# An antibody against a YwqK family antitoxin

A tryptophan lay at the centre of this site, with leucines nearby and arginines and lysines around it. The target was a YwqK family toxin-antitoxin system antitoxin from Pedobacter, possibly a single domain, and the binder was an antibody Fv. Nothing was measured: the structures were predicted, and every judgement of binding was inferred from them.

Target: MKREVSVLLCVLMLASCKPVELKQIDLMKRRVAIQRETTTVRAELQDEGMLILPKMENTYYWFEKGTINSSQGAYSGKVLHGQFRVYDRTTKQVLESGKFRKGLKNGRWLLWNSTGLLKRREIYNDGNLAGMTINYDSLGKPADTLKYKNGVLVIKKLSAVDTSGFISKVKRFFKGKNK

Starting Fv: VH: QVQLQESGAELVRPGASVKLSCKASGYTYTAYYSNWVKQRPGQGLEWIGNINSLSGYTNYNQKFKDKATLTVDKSSNTAYIQLSSPTSEDSAVYYCTRQHYHVVYWGQGTTLTVSA VL: DIQLTQSPALMSASPGEKVTMTCSASSSVIDIYWYQQKPRSSPKPWIYLDDDLASGVPARFSGSGSGTSYSLTISSMEAEDAATYYCQQLLDPPSTFGGGTKLELK

Backbone model:
Amino acid sequence: MKREVSVLLCVLMLASCKPVELKQIDLMKRRVAIQRETTTVRAELQDEGMLILPKMENTYYWFEKGTINSSQGAYSGKVLHGQFRVYDRTTKQVLESGKFRKGLKNGRWLLWNSTGLLKRREIYNDGNLAGMTINYDSLGKPADTLKYKNGVLVIKKLSAVDTSGFISKVKRFFKGKNK
Amino acid sequence: QVQLQESGAELVRPGASVKLSCKASGYTYTAYYSNWVKQRPGQGLEWIGNINSLSGYTNYNQKFKDKATLTVDKSSNTAYIQLSSPTSEDSAVYYCTRQHYHVVYWGQGTTLTVSA
Amino acid sequence: DIQLTQSPALMSASPGEKVTMTCSASSSVIDIYWYQQKPRSSPKPWIYLDDDLASGVPARFSGSGSGTSYSLTISSMEAEDAATYYCQQLLDPPSTFGGGTKLELK
């Protein structure tokens, strides 16, 4: 049903054609693959009969009619449960990896930048940021660290090791000459 | 597909510093993490450390922080490990690995023998 | 440092038998990698990111786990599967390996 609408959107948006193709490669599992313009999303869905009683404070992720949706305090269709990965459509390299537990992000979440180095690393406990989030700069060096407790930011630390790369050395050199 | 070629087997005297190399070829990337792994005969794998190819940022296993120095030469696409003051405990096969996104490539290993 | 404990250290299995080995972490880890190593050979990537089979790995292999408990399963043992298997947590430096599980053909 929703497949036809997705194909139509592709034709109308030349700069960002977004064909959505649903593949359910499954053995009795709930696995879907969603083809997008530059990425492929692979996700696992809840088992049949899994009961999830939503809480108003939680953001749930769920699959319906060929799309992955998010909403606070409620959901429609089937929630995500298990592996979640975003791949580059051309290179097949993973750009994002994480897991869902009953519709909620849970455990470690990794994002890679386009050069193949880590961009960000998060930790979730049933939908809430917990523990240490690390943001990396464009060269893949740790730039800041954010500590969360129950979804609330409690500490922000910039990398103790200042940028010592080529750019920083060049800047210090030019700064000295302006004296 | 990245191919990692490690330097040949080395026989060194105790205390003589040694530098092992790992050159990548084939389809290559400029941004990666280069890792080094030690395996003594009949024993398991020990991670020595890594180095970020762009920034030079390093992480070391505490056991090796005073033993090993990791460097990268970007122009030759080669990673190095230098072992200081080797002893018989440093006799092992040394593997280089390269990590790009989630994928890891392994070299064939370099055997280091530190003579008595 | 996160310590990885593999169990059992040594096991054997007959052809066709289901094999399961475990990797336990001293604290929660991001993801576990698995490697197969045969005598006189370098380790070979076997499973990435807990459950993503490396290229060329037979479909009878699978990985699972989260938090501190991970496993590698062979649905039906074959003679070529006899090897030592290592787990690694790679993405949270300092990286660590498990001690290995040697799988022998019975």
């Amino acid at each position: 049903m929703k497949r036809e609408v997705s194909v139509l959107l592709c034709v109308l948006m030349l700069a960002s054609c977004k064909p959505v193709e649903l593949k359910q490669i499954d053995l009795m599992k709930r696995r879907v693959a969603i083809q997008r313009e530059t990425t492929t999303v692979r996700a696992e869905l809840q088992d049949e009969g899994m009961l999830i009683l939503p809480k108003m404070e939680n953001t749930y992720y769920w699959f319906e009619k060929g799309t992955i949706n998010s909403s606070q305090g409620a959901y429609s269709g089937k929630v995500l449960h298990g592996q979640f990965r975003v791949y580059d459509r051309t290179t097949k390299q993973v750009l994002e990896s994480g897991k869902f537990r009953k519709g909620l992000k849970n455990g470690r979440w990794l994002l890679w930048n386009s050069t193949g180095l880590l961009k960000r690393r998060e930790i979730y406990n049933d939908g809430n940021l917990a523990g240490m989030t690390i943001n990396y700069d464009s060269l893949g060096k740790p730039a800041d660290t954010l500590k969360y407790k129950n979804g609330v930011l409690v500490i922000k630390k910039l990398s103790a090791v200042d940028t010592s790369g080529f750019i920083s050395k060049v800047k210090r050199f030019f700064k000295g000459k302006n004296k | 597909q990245v191919q990692l070629q490690e330097s040949g087997a080395e026989l060194v005297r105790p205390g003589a510093s040694v530098k092992l190399s790992c050159k990548a070829s084939g389809y290559t990337y400029t941004a990666y993490y280069s890792n080094w792994v030690k395996q003594r005969p009949g024993q398991g794998l020990e991670w020595i450390g890594n180095i970020n190819s762009l920034s030079g940022y390093t992480n070391y296993n505490q056991k090796f922080k005073d033993k090993a120095t990791l460097t990268v030469d970007k122009s030759s696409n080669t990673a190095y490990i230098q072992l200081s003051s080797p002893t018989s405990e440093d006799s092992a096969v040394y593997y280089c690995t390269r990590q790009h996104y989630h994928v890891v490539y392994w070299g064939q290993g370099t055997t280091l023998t530190v003579s008595a | 440092d996160i310590q990885l404990t593999q169990s059992p250290a040594l096991m054997s299995a007959s052809p066709g038998e289901k094999v399961t080995m475990t990797c336990s972490a001293s604290s929660s880890v991001i993801d576990i990698y698995w490697y197969q190593q045969k005598p006189r050979s370098s380790p070979k990537p076997w499973i990435y990111l807990d459950d993503d089979l490396a290229s060329g790995v037979p479909a009878r292999f699978s990985g699972s786990g989260s938090g501190t408990s991970y496993s590698l399963t062979i649905s039906s043992m074959e003679a070529e599967d006899a090897a030592t298997y290592y787990c690694q947590q790679l993405l949270d430096p300092p990286s660590t390996f498990g001690g290995g599980t040697k799988l022998e053909l019975k």

Numbering is sequential along each chain. Antibody residues are marked heavy or light; all others are the target's. Each mutant was built on and compared with the template, the best design up to that point.

## CDR-H2 and the flanks of W112

Heavy S55→R replaced a small residue resting against K141, and was predicted to be severely damaging. The arginine lay on L139 instead, while heavy N52 lost its hydrogen bond to the G140 backbone. A long cationic side chain probably fitted poorly beside the lysine.

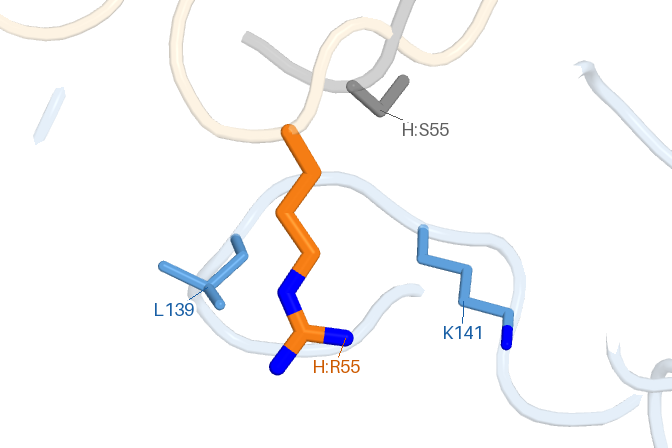
Heavy S55→R near L139 and K141, with the old side chain gray, the new one orange and target residues blue. These views use one predicted model apiece and draw its polar contacts as dashes; the text counts only contacts that most of the models share.

In heavy Y32→N + heavy L54→E + light L91→F, the tyrosine had grazed L117, the heavy leucine had covered L117 and L139, and the light leucine L110 and W112. The mutant ranked worse. The phenylalanine additionally reached L118, but the glutamate only brushed L139, so lost hydrophobic packing was a plausible cause.

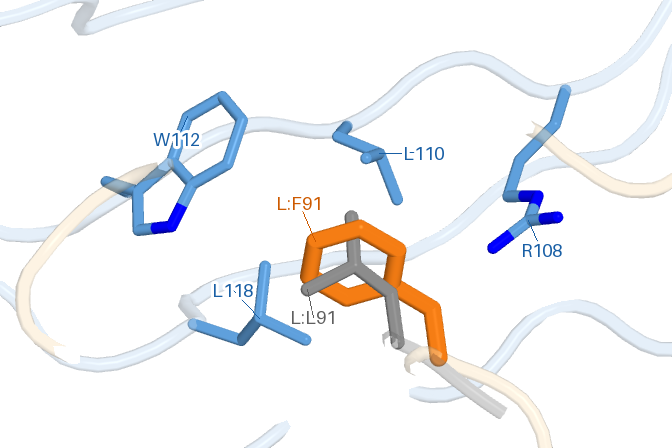
Light L91→F with R108, L110, W112 and L118.

Light L91→F returned in heavy A31→G + light D31→E + light L91→F. The alanine had rested on T115 and L117, and the aspartate had lacked a steady partner. This combination was predicted to be advantageous and became the template. The glycine made little contact and the phenylalanine kept L110 and W112, while the longer glutamate gained a salt bridge to R85 and a hydrogen bond to S97. That reach may have helped, though no mutation was isolated.

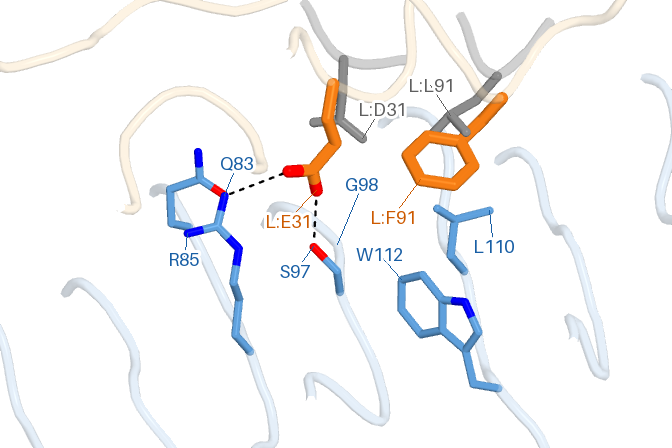
Light L91→F and light D31→E with R85, S97, L110 and W112.

Heavy Y57→N removed a ring that lay on K141 and P142 and hydrogen-bonded to the K171 backbone. The change was predicted to be tolerated, without gain, and the template stayed. The asparagine kept only K141 and the pose shifted, suggesting that the ring was dispensable.

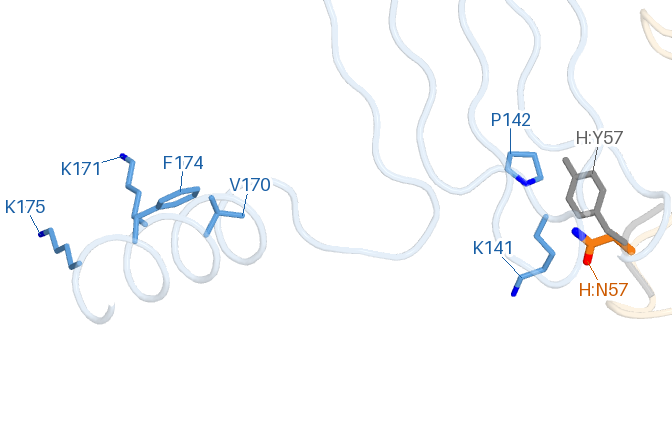
Heavy Y57→N near K141, P142 and K171.

## CDR-H3 and its neighbours

Heavy H100→N + light L49→Y altered a histidine skimming Q93, T115 and G116, and a leucine lying on R85 and V94. The pair ranked worse. The asparagine only grazed G116, and the tyrosine lost V94 and a backbone hydrogen bond to R85. The pose moved, perhaps to accommodate the bulkier ring.

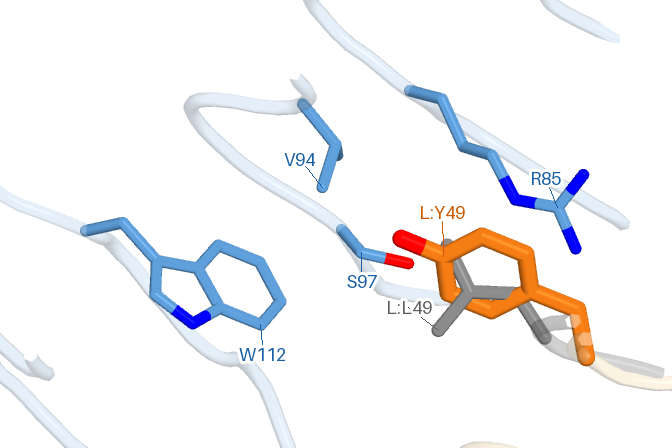
Light L49→Y with R85, V94, S97 and W112.

Heavy V103→I, at a position with no stable target contact, ranked about level and was not kept. The isoleucine found no partner either, which presumably explained the indifference.

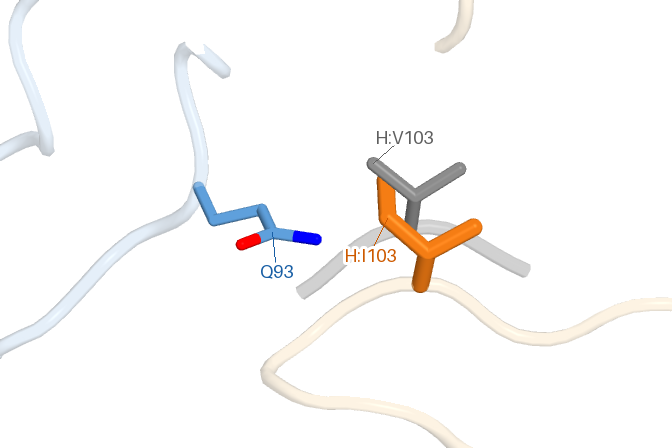
Heavy V103→I with Q93.

Heavy Y29→F + heavy Y101→H changed two tyrosines. The first had no steady contact; the second nestled among Q93, L95, W112 and G116 and hydrogen-bonded to the backbones of N113, S114 and G116. The mutant ranked far worse. It could not be placed reliably on the target, leaving no contacts to show which mutation was responsible.

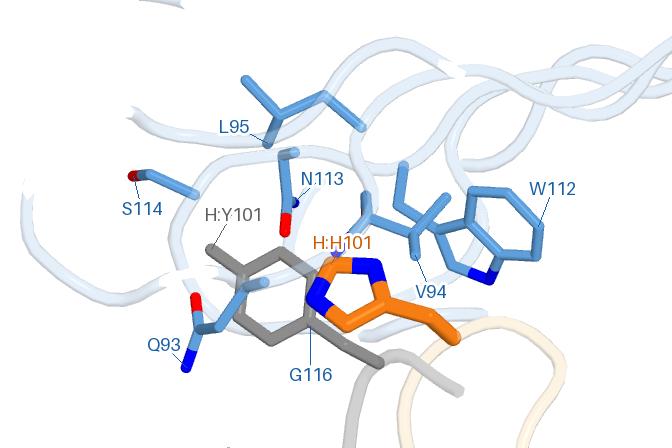
Heavy Y101→H with Q93, L95, W112 and G116.

Heavy Y101→D, alone in that same niche, was predicted to be very harmful. Again no trustworthy pose emerged. A short, charged side chain was probably a poor substitute for a ring against W112.

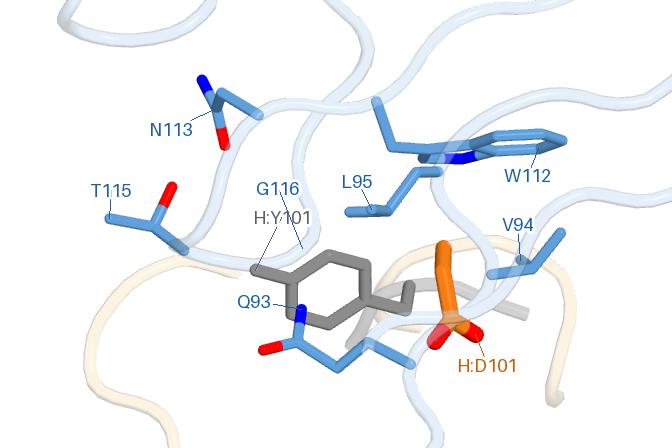
Heavy Y101→D with Q93, L95, W112 and G116.

## The L117 and K141 edge

Before heavy L54→Y + light S28→A, the leucine spanned T115, L117 and L139, and the serine had a backbone hydrogen bond with R108. This mutant ranked worse. The tyrosine held both leucines but not T115, and the alanine only brushed R108. Either loss could have mattered.

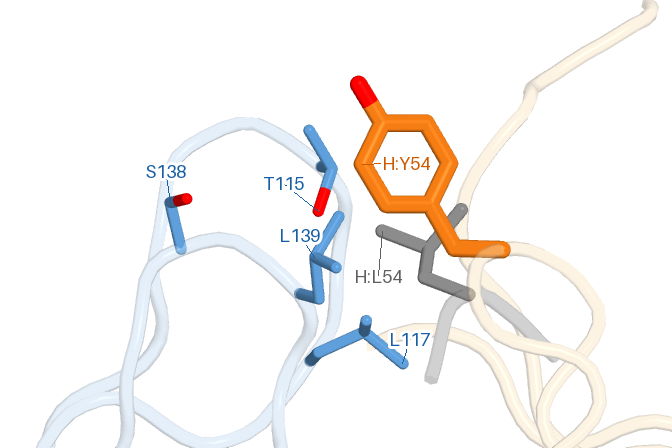
Heavy L54→Y with T115, L117 and L139.

Heavy Y57→R revisited the ring on K141 and P142. It was predicted to be harmless but no improvement, and was dropped. The arginine retained only P142, again suggesting an undemanding position.

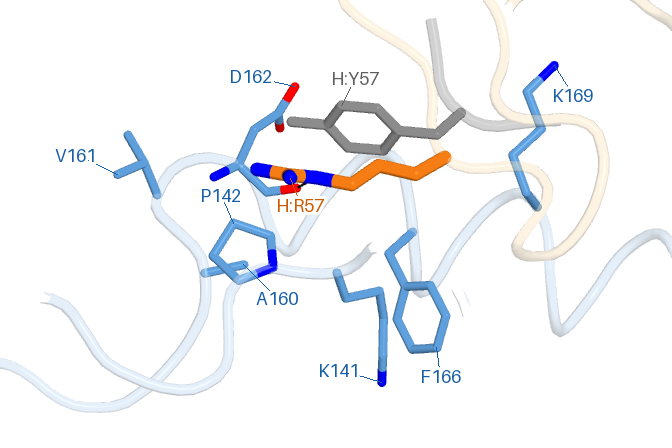
Heavy Y57→R near K141 and P142.

Heavy G31→D + heavy Y33→Q + heavy L54→R replaced three residues around L117: the glycine had grazed it, the other two had pressed against it, and the tyrosine had also bonded to the L118 backbone. The result ranked far worse. Although the aspartate touched L117 and hydrogen-bonded to T115, the glutamine largely withdrew and the arginine kept only L139. Polar side chains probably covered this greasy patch badly.

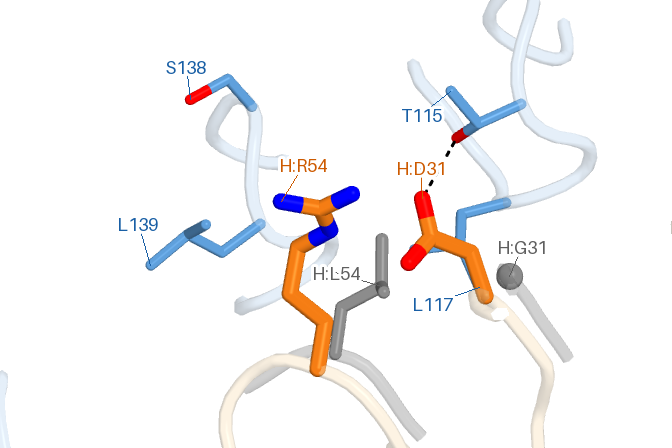
Heavy L54→R and heavy G31→D with T115, L117 and L139.

## The G116 loop and the R108 side

Heavy Y101→Q, replacing the ring beside W112 and G116, was predicted to be strongly damaging. The glutamine kept Q93, W112 and G116 but lost L95 and the bonds to N113 and S114. A flexible amide may have filled the space less well than a flat ring.

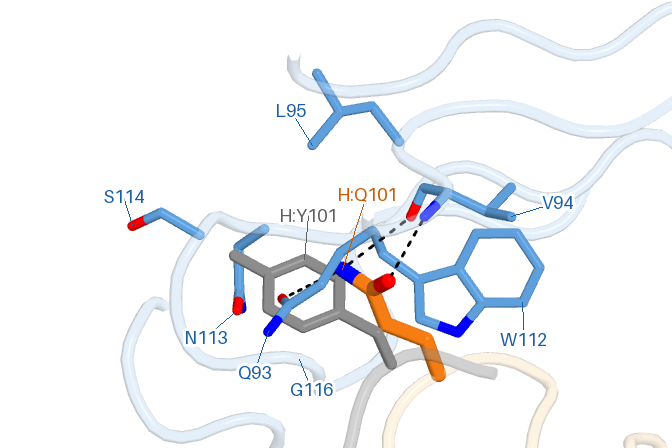
Heavy Y101→Q with Q93, W112, N113, S114 and G116.

Light V29→D changed a residue that had scarcely reached R108. It was predicted to be helpful and gave the next template. In a shifted pose, the aspartate hydrogen-bonded to N106, lay against G107 and paired backbone to backbone with R108, which light S27 also engaged. An acid plausibly suited this polar, basic edge better than valine.

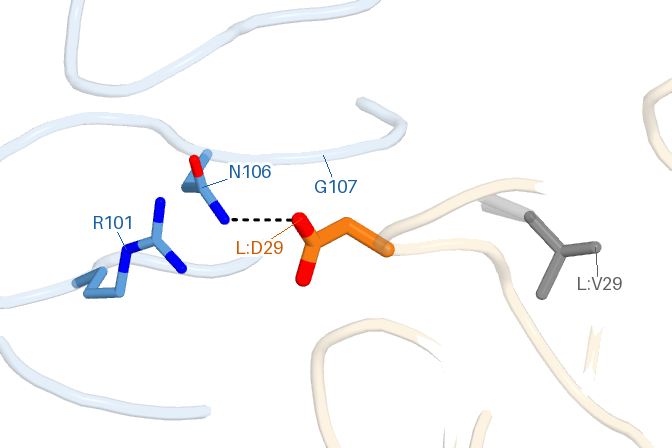
Light V29→D near R101, N106 and G107, with the old binder laid onto the new pose.

Heavy Y57→N + heavy Y101→H combined mutations at the tyrosine on K141 and P142 and the one beside W112. The mutant ranked better and became the template. The asparagine had no steady contact. The histidine gave up L95, N113 and S114 but kept W112 and G116, adding hydrogen bonds to Q93 and the V94 backbone. Heavy G31 and heavy H100 also bonded to the T115 backbone. A smaller ring may have let these loops settle closer, but the earlier histidine mutant had a different template and partner mutation, so the benefit seemed to depend on context.

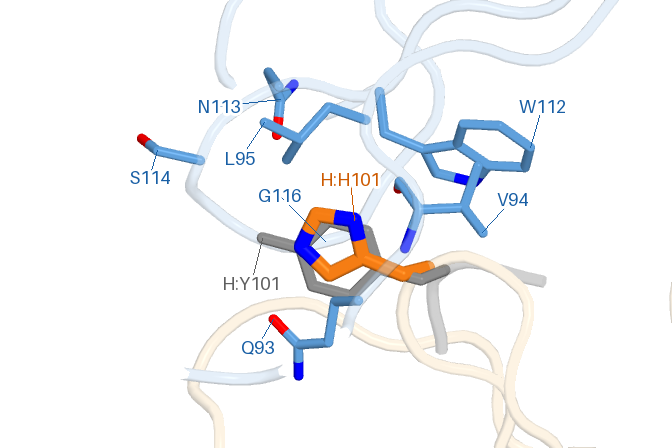
Heavy Y101→H with Q93, V94, W112 and G116.

In heavy L54→T + light D50→T + light F91→Q, the leucine had covered T115, L117 and L139, the aspartate had engaged Q83 and K99, and the phenylalanine had lain on L110, W112 and L118. The trio ranked far worse. Heavy T54 kept only L139, light T50 lost the K99 salt bridge, and light Q91 kept only L110. Packing and charge pairing probably both suffered.

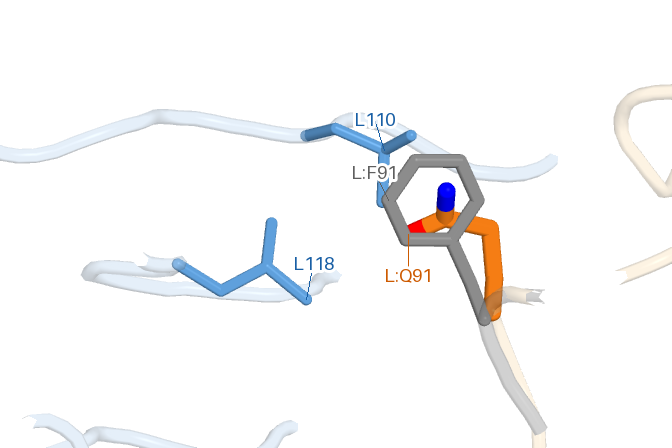
Light F91→Q with L110 and L118, with the old binder laid onto the new pose.

## The whole interface

The best design carried heavy A31→G + heavy Y57→N + heavy Y101→H + light V29→D + light D31→E + light L91→F. It ranked far better than the start, with a confidently predicted interface.

Final Fv: VH: QVQLQESGAELVRPGASVKLSCKASGYTYTGYYSNWVKQRPGQGLEWIGNINSLSGNTNYNQKFKDKATLTVDKSSNTAYIQLSSPTSEDSAVYYCTRQHHHVVYWGQGTTLTVSA VL: DIQLTQSPALMSASPGEKVTMTCSASSSDIEIYWYQQKPRSSPKPWIYLDDDLASGVPARFSGSGSGTSYSLTISSMEAEDAATYYCQQLFDPPSTFGGGTKLELK

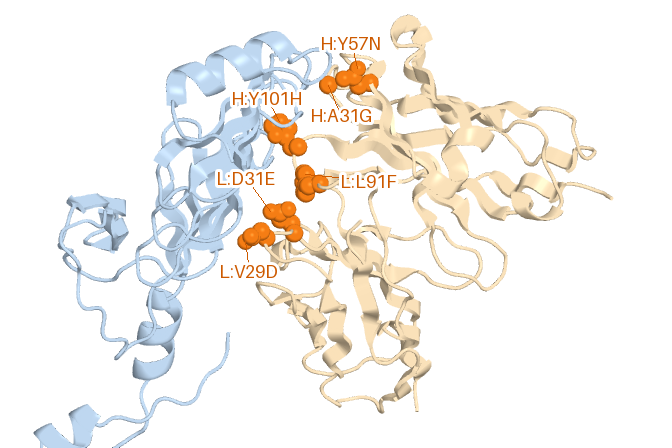
The final complex, with the target pale blue, the binder pale orange and side chains differing from the start as orange spheres.

The predictions favored a ring at heavy 101 against W112 and G116: tyrosine or, in the final setting, histidine. The top-ranking designs kept hydrophobic cover on the target's leucines, with heavy Y33 and heavy L54 on L117 and light F91 on L110, W112 and L118. Acids suited the basic rim, where light D50 ultimately paired with K99, light D51 with R85, and light E31 and light D92 with R108. Aspartate at light 29 was the only gain shown in isolation.

Heavy 57 and heavy 103 tolerated the changes tried. The predictions argued against arginine at heavy 55, aspartate or glutamine at heavy 101 and, on evidence from combined mutations only, replacing heavy L54 or making light 91 polar.